User: The target is a 3-phenylpropionate/trans-cinnamate dioxygenase ferredoxin subunit from Arachidicoccus.

Target sequence: MSLYKLADRLQEIRFSKNGLCSMELEGRKITLARKGDRLFAFSGTCPHAGHDLADGYLDSKNCIVCPLHNYRFSLSNGFDTSGEGYHIKIYKTKRLSDGWYVDFI

Starting minibinder: GEAEREVYRELMQPEILDYSLSVARRKGSLSPYRDNPEFFRQFGDLSPEEVERLKRRFVEELERRLAQ

Expert: All structures and binding outcomes here are computed by a model, not measured in an assay.

User: What does I16→F/Q42→A do to the starting binder?

Expert: Predicted binding is much weaker, so the start remains the running best. Binder I16, in helix 2, lies against target F79 and H87, while loop residue Q42 hydrogen-bonds to target S43 and the H87 backbone. The model cannot place this candidate reliably, so its contacts are unknown. Alanine cannot form those side-chain bonds and phenylalanine adds bulk, so either could be responsible.

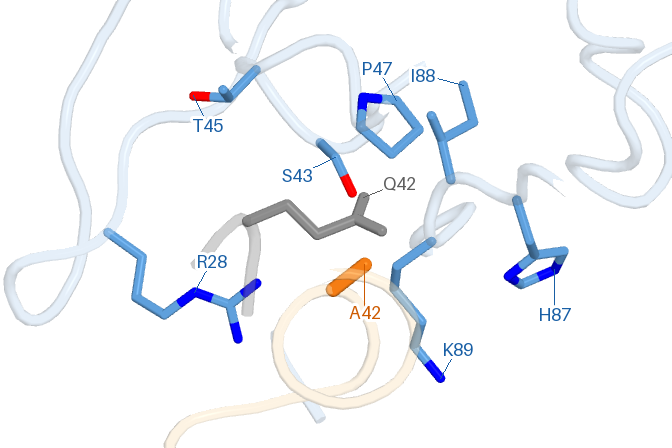
Q42→A, with the old side chain gray, the new one orange, and target residues including S43, H87 and K89 blue. Each close-up shows one of several predicted models, with close polar atoms joined by dashes; only those that persist from model to model count as bonds in the text.

User: And Y19→F/S20→A/Q42→N?

Expert: This too is expected to be a far weaker binder, and is dropped. In helix 2, binder Y19 rests on target F79, G83 and G85 and hydrogen-bonds with D80 and G85, whereas S20 has no lasting contact. No dependable bound structure emerges. Removing the tyrosine hydroxyl or shortening the amide at 42 might each cost hydrogen bonds.

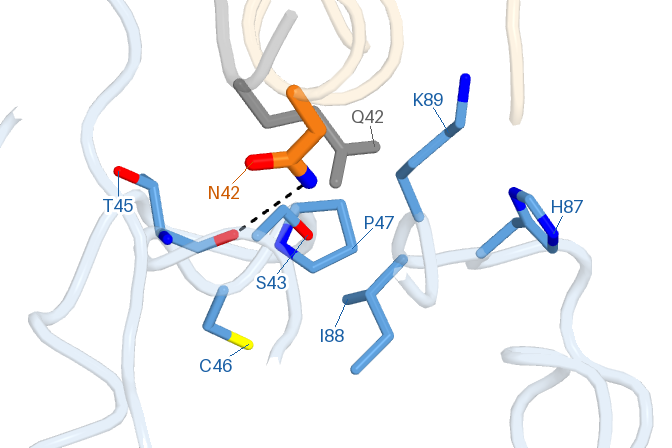
Q42→N near target S43, H87 and K89.

User: How does E15→Q/N36→D fare?

Expert: The modelled interface deteriorates, and the start stays. Binder E15, in helix 2, only grazes target F79, while loop residue N36 hydrogen-bonds to the backbone of target P47 and H48. Aspartate could not donate such bonds, but with two swaps and an uncertain placement, that explanation is tentative.

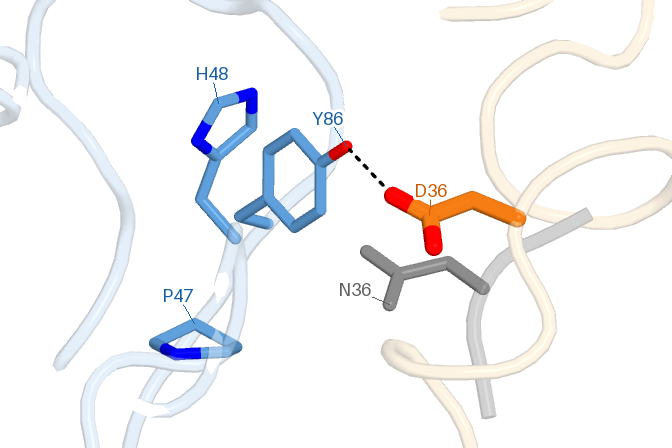
N36→D beside target P47, H48 and Y86.

User: What about K27→R/F39→W?

Expert: It is predicted to bind worse, so neither swap is kept. Binder K27, in helix 2, forms a salt bridge with target E84. F39, in helix 4, sits against target Y86 and H87, with a backbone hydrogen bond to P47. The new arrangement is unresolved. Since arginine keeps the charge, crowding by tryptophan is a plausible cause.

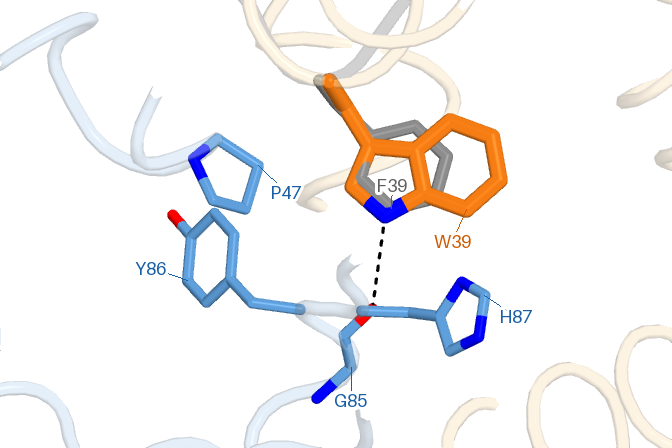
F39→W next to target P47, Y86 and H87.

User: What happens with E10→Y/F39→L?

Expert: The modelled interface improves, making this the running best. In helix 1, binder E10 formed salt bridges with target R28 and K89. Tyrosine instead lies against H87 and K89 and hydrogen-bonds to H87 and the I88 backbone. Binder L39 still meets target H87 but gives up Y86 and the P47 bond, and binder N36 loses its bond to target H48. A ring with a hydroxyl may suit position 10 better than an exposed charge, though the swaps are not separated.

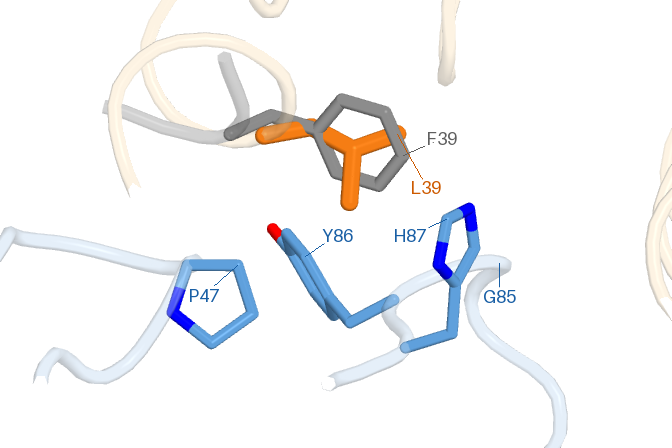
F39→L with target P47, Y86 and H87.

User: Building on that, E38→L/D45→A?

Expert: The pair is predicted to diminish binding and is set aside. In helix 4, leucine retains binder E38's contact with target P47 and adds A49. Binder loop position 45 merely brushes target G27, before and after. Binder Y10 loses its hydrogen bond to the target I88 backbone, which may matter, but the local contacts do not explain the decline.

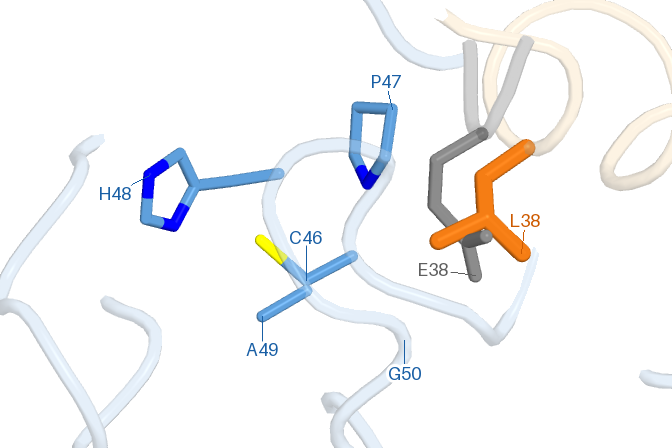
E38→L near target P47 and A49.

User: What does P32→F do alone?

Expert: Predicted binding is much stronger, and this becomes the running best. Binder P32, in helix 3, hardly reached target E84, whereas phenylalanine spreads across E84, G85 and Y86. Glycine has no side chain, so this loop probably offers a ring exposed backbone to cover. Binder Y19 also gains contact with target H87. The gain comes despite binder K27 losing its salt bridge and Y33 its hold on target G85.

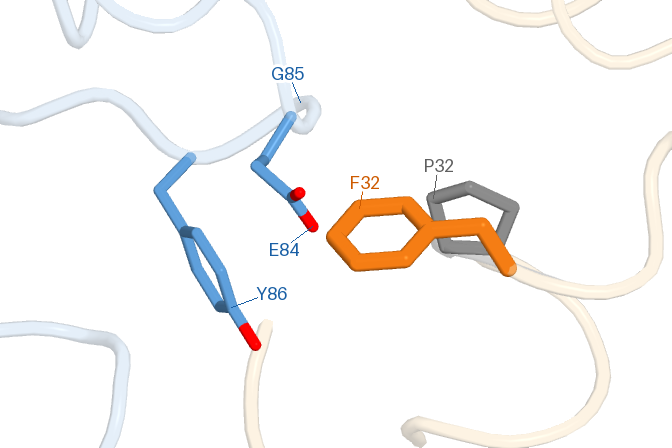
P32→F against target E84, G85 and Y86.

User: And L11→D/F32→Y?

Expert: The modelled interface deteriorates sharply, so L11 and F32 stay. Binder L11, in helix 1, only skims target H87, while F32 covers the target's E84 to Y86 stretch. The candidate finds no trustworthy position on the target. Aspartate may destabilize the helix, or the added hydroxyl may fit poorly against that loop.

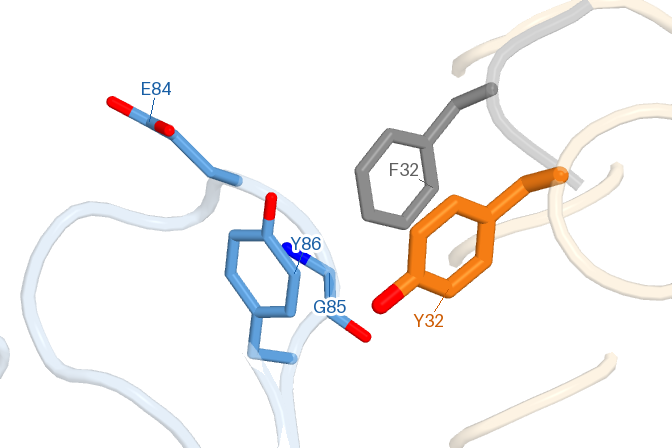
F32→Y beside target E84, G85 and Y86.

User: How about Y10→W/R26→K?

Expert: This candidate is predicted to bind far worse and is discarded. Binder W10 lies along target H87, I88 and K89 but lacks tyrosine's hydrogen bonds. In helix 2, binder R26 bonded to the target G83 backbone, which the shorter lysine scarcely reaches. Binder I16 also slips off target H87. Both swaps keep their general chemistry yet lose hydrogen bonds, suggesting that precise geometry matters.

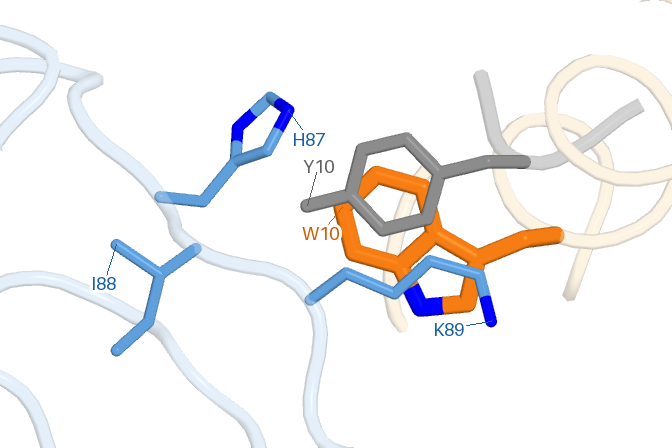
Y10→W alongside target H87, I88 and K89.

User: What comes of L11→K/I16→L/F43→Q?

Expert: Predicted binding is much weaker, leaving the running best unchanged. Binder K11 moves against target H87, and L16 keeps isoleucine's contacts with F79 and H87. Binder loop residue F43 leaned on target K89, but glutamine finds no stable partner. Binder Y10 loses its hydrogen bonds, and Y19 its contact with target H87. Removing the ring or crowding H87 with lysine could account for this.

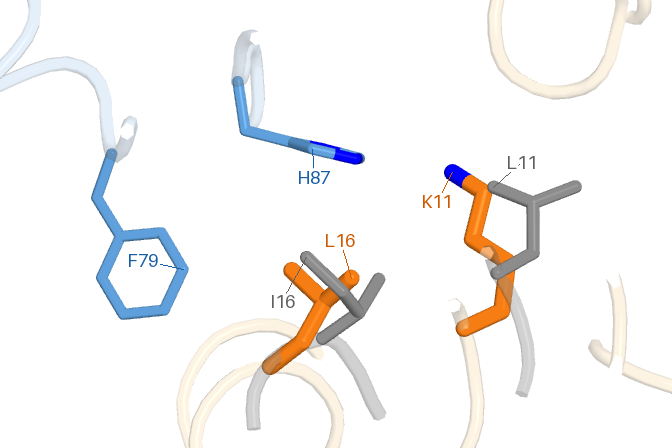
I16→L and L11→K near target F79 and H87.

User: And E6→I/S20→A/E38→L?

Expert: Together they are predicted to boost binding, and all are carried forward. In helix 1, binder position 6 trades a salt bridge with target R28 for a nonpolar contact with I105. Binder 20 stays clear of the target, while L38 reaches target Y86, where glutamate had no lasting contact. Binder Y33 regains its hold on target G85, and L39 meets H87. Added hydrophobic contact may help, but S20→A and E38→L also appeared in unsuccessful candidates, and no swap is isolated.

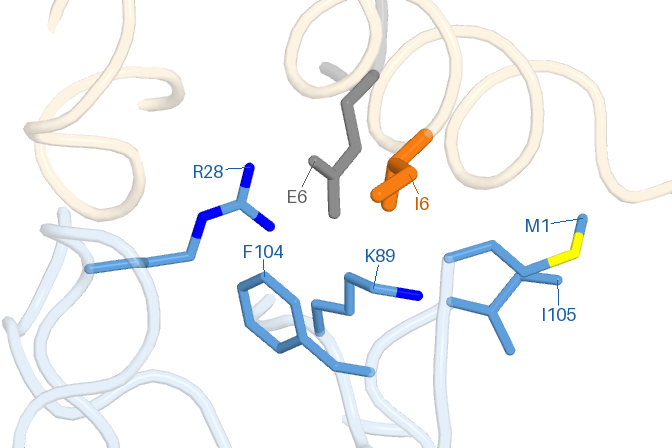
E6→I with target R28, F104 and I105.

User: What is the effect of D45→N?

Expert: It is expected to be a weaker binder, so aspartate stays. By now, binder D45 nestles against target G27 and R28 and forms a salt bridge with R28. Neutral asparagine keeps G27 and bonds to the target E26 backbone, but loses R28. Binder Y19 gains a bond to target D80, while L38 leaves Y86 and R41 loses its bond to H48. With side chains so similar in size, the charge is probably what counts.

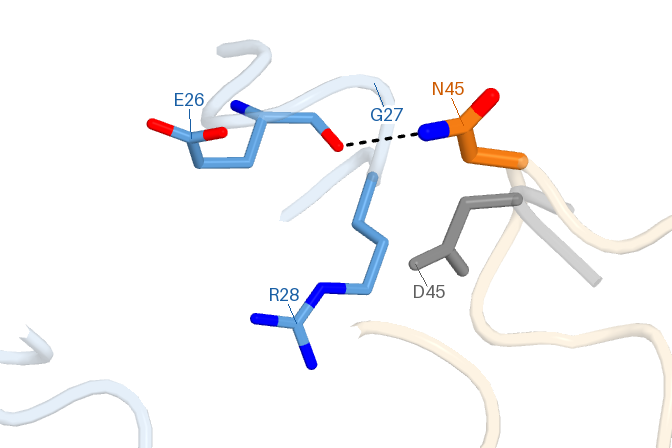
D45→N near target E26, G27 and R28.

User: How does F43→Y/F58→L turn out?

Expert: The swaps are predicted to diminish binding greatly and are not kept. Binder F43 lay against target R28 and K89. Tyrosine keeps K89, leaves R28 and hydrogen-bonds to H87, while binder Y10 loses its contacts with H87, so the two tyrosines may compete. In helix 5, L58 loses phenylalanine's faint touch on target H87, and could also alter the binder's core. New bonds from binder Y19 and N36 to target Y86 evidently do not compensate.

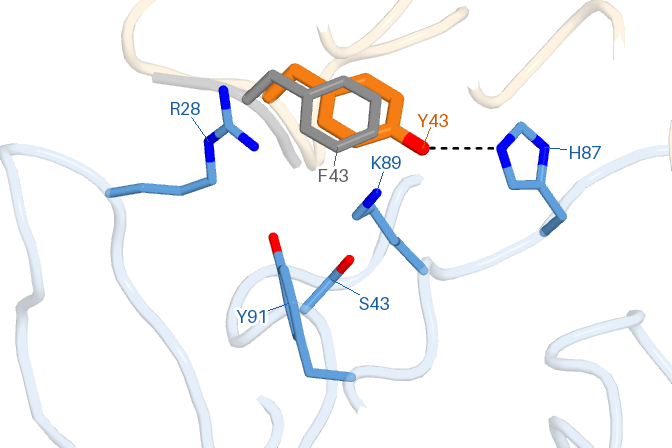
F43→Y among target R28, H87 and K89.

User: What about I16→L/R41→L?

Expert: This candidate is predicted to bind better and becomes the running best. Binder L16 meets target F79 and H87 as isoleucine did, and E15 now settles against F79. In helix 4, binder R41 bonded to the target H48 backbone and touched A49 and G50, whereas leucine only skirts that loop. Binder Y19 and L39 leave target H87, and L38 leaves Y86. These contacts do not explain the gain.

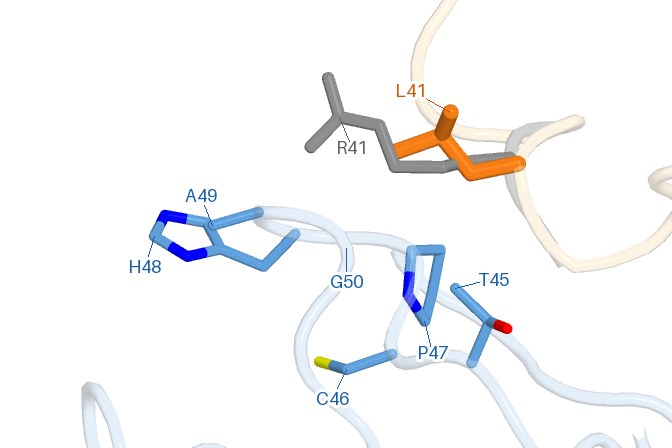
R41→L beside the target loop from T45 to G50.

User: And R26→L?

Expert: Predicted binding is far weaker, so arginine is retained. Binder R26 hydrogen-bonds to the target G83 backbone, but leucine has no side-chain donor and makes no lasting contact. Binder Y33 also loses its packing against target G85 and F43 leaves R28, although L38 gains P47 and A49. Given the earlier lysine candidate, this position seems to need arginine's reach and hydrogen bonding.

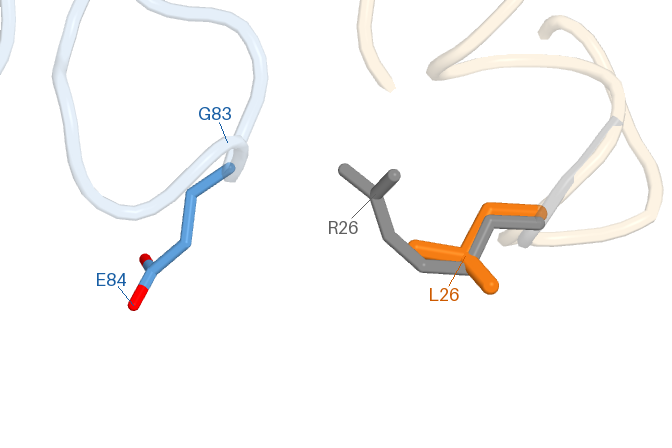
R26→L near target G83 and E84.

User: What does N36→I/Q42→M give?

Expert: The modelled interface deteriorates markedly, and the running best stands. Binder N36 was just brushing target Y86, and isoleucine loses even that. Binder Q42 hydrogen-bonded to target S43 and the backbone of H87 and K89, while methionine only rests against S43 and I88. Binder Y10 also loses its bond to target I88. Alanine, asparagine and methionine at 42 all accompany large predicted losses, suggesting a need for glutamine's long amide, though each came with other swaps.

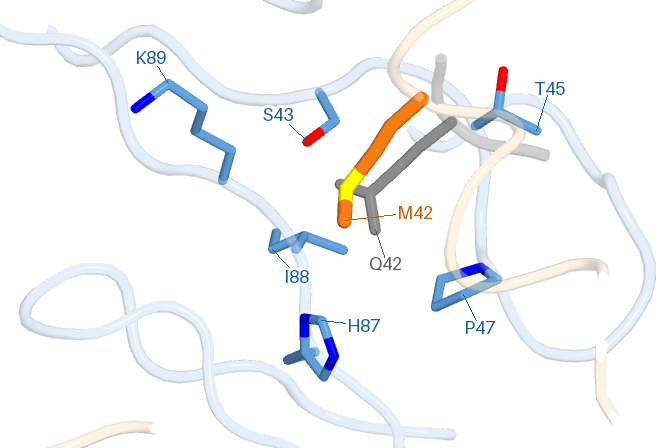
Q42→M with target S43, H87, I88 and K89.

User: Which design is best overall, and what does this target want?

Expert: The best carries E6→I/E10→Y/I16→L/S20→A/P32→F/E38→L/F39→L/R41→L. It has a confidently modelled interface and is predicted to bind far better than the start.

Final sequence: GEAERIVYRYLMQPELLDYALSVARRKGSLSFYRDNPLLFLQFGDLSPEEVERLKRRFVEELERRLAQ

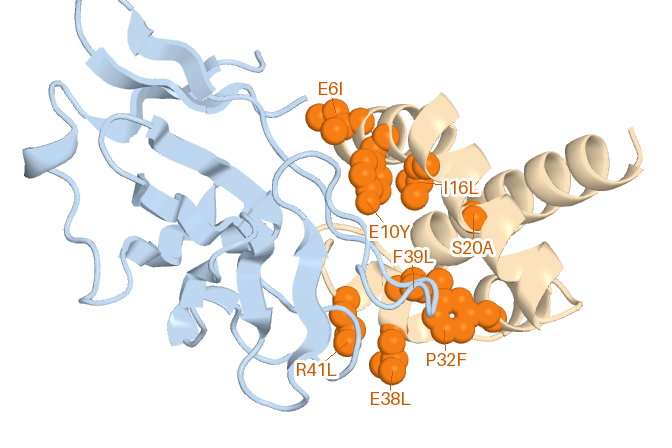
The final complex, with the target pale blue, the binder pale orange and side chains that differ from the start as orange spheres.

The predictions favor covering the target's F79 to K89 stretch with rings and aliphatic side chains. Phenylalanine at binder 32, across target E84, G85 and Y86, is the clearest gain. Binder Y19, L16, V23, Y33 and L39 extend that coverage, while F43 lies against target R28 and K89, and I6 reaches I105.

They also favor precisely placed polar groups on the binder: tyrosine at 10 for target H87 and I88, arginine at 26 for the G83 backbone, glutamine at 42 for S43 and the H87 and K89 backbone, and aspartate at 45 for R28.

They disfavor leucine at binder 26 and neutralizing 45. Less certainly, since those swaps came in combinations, they argue against replacing Q42, putting charge at 11, using tryptophan at 10 or 39, or adding a hydroxyl to F32 or F43.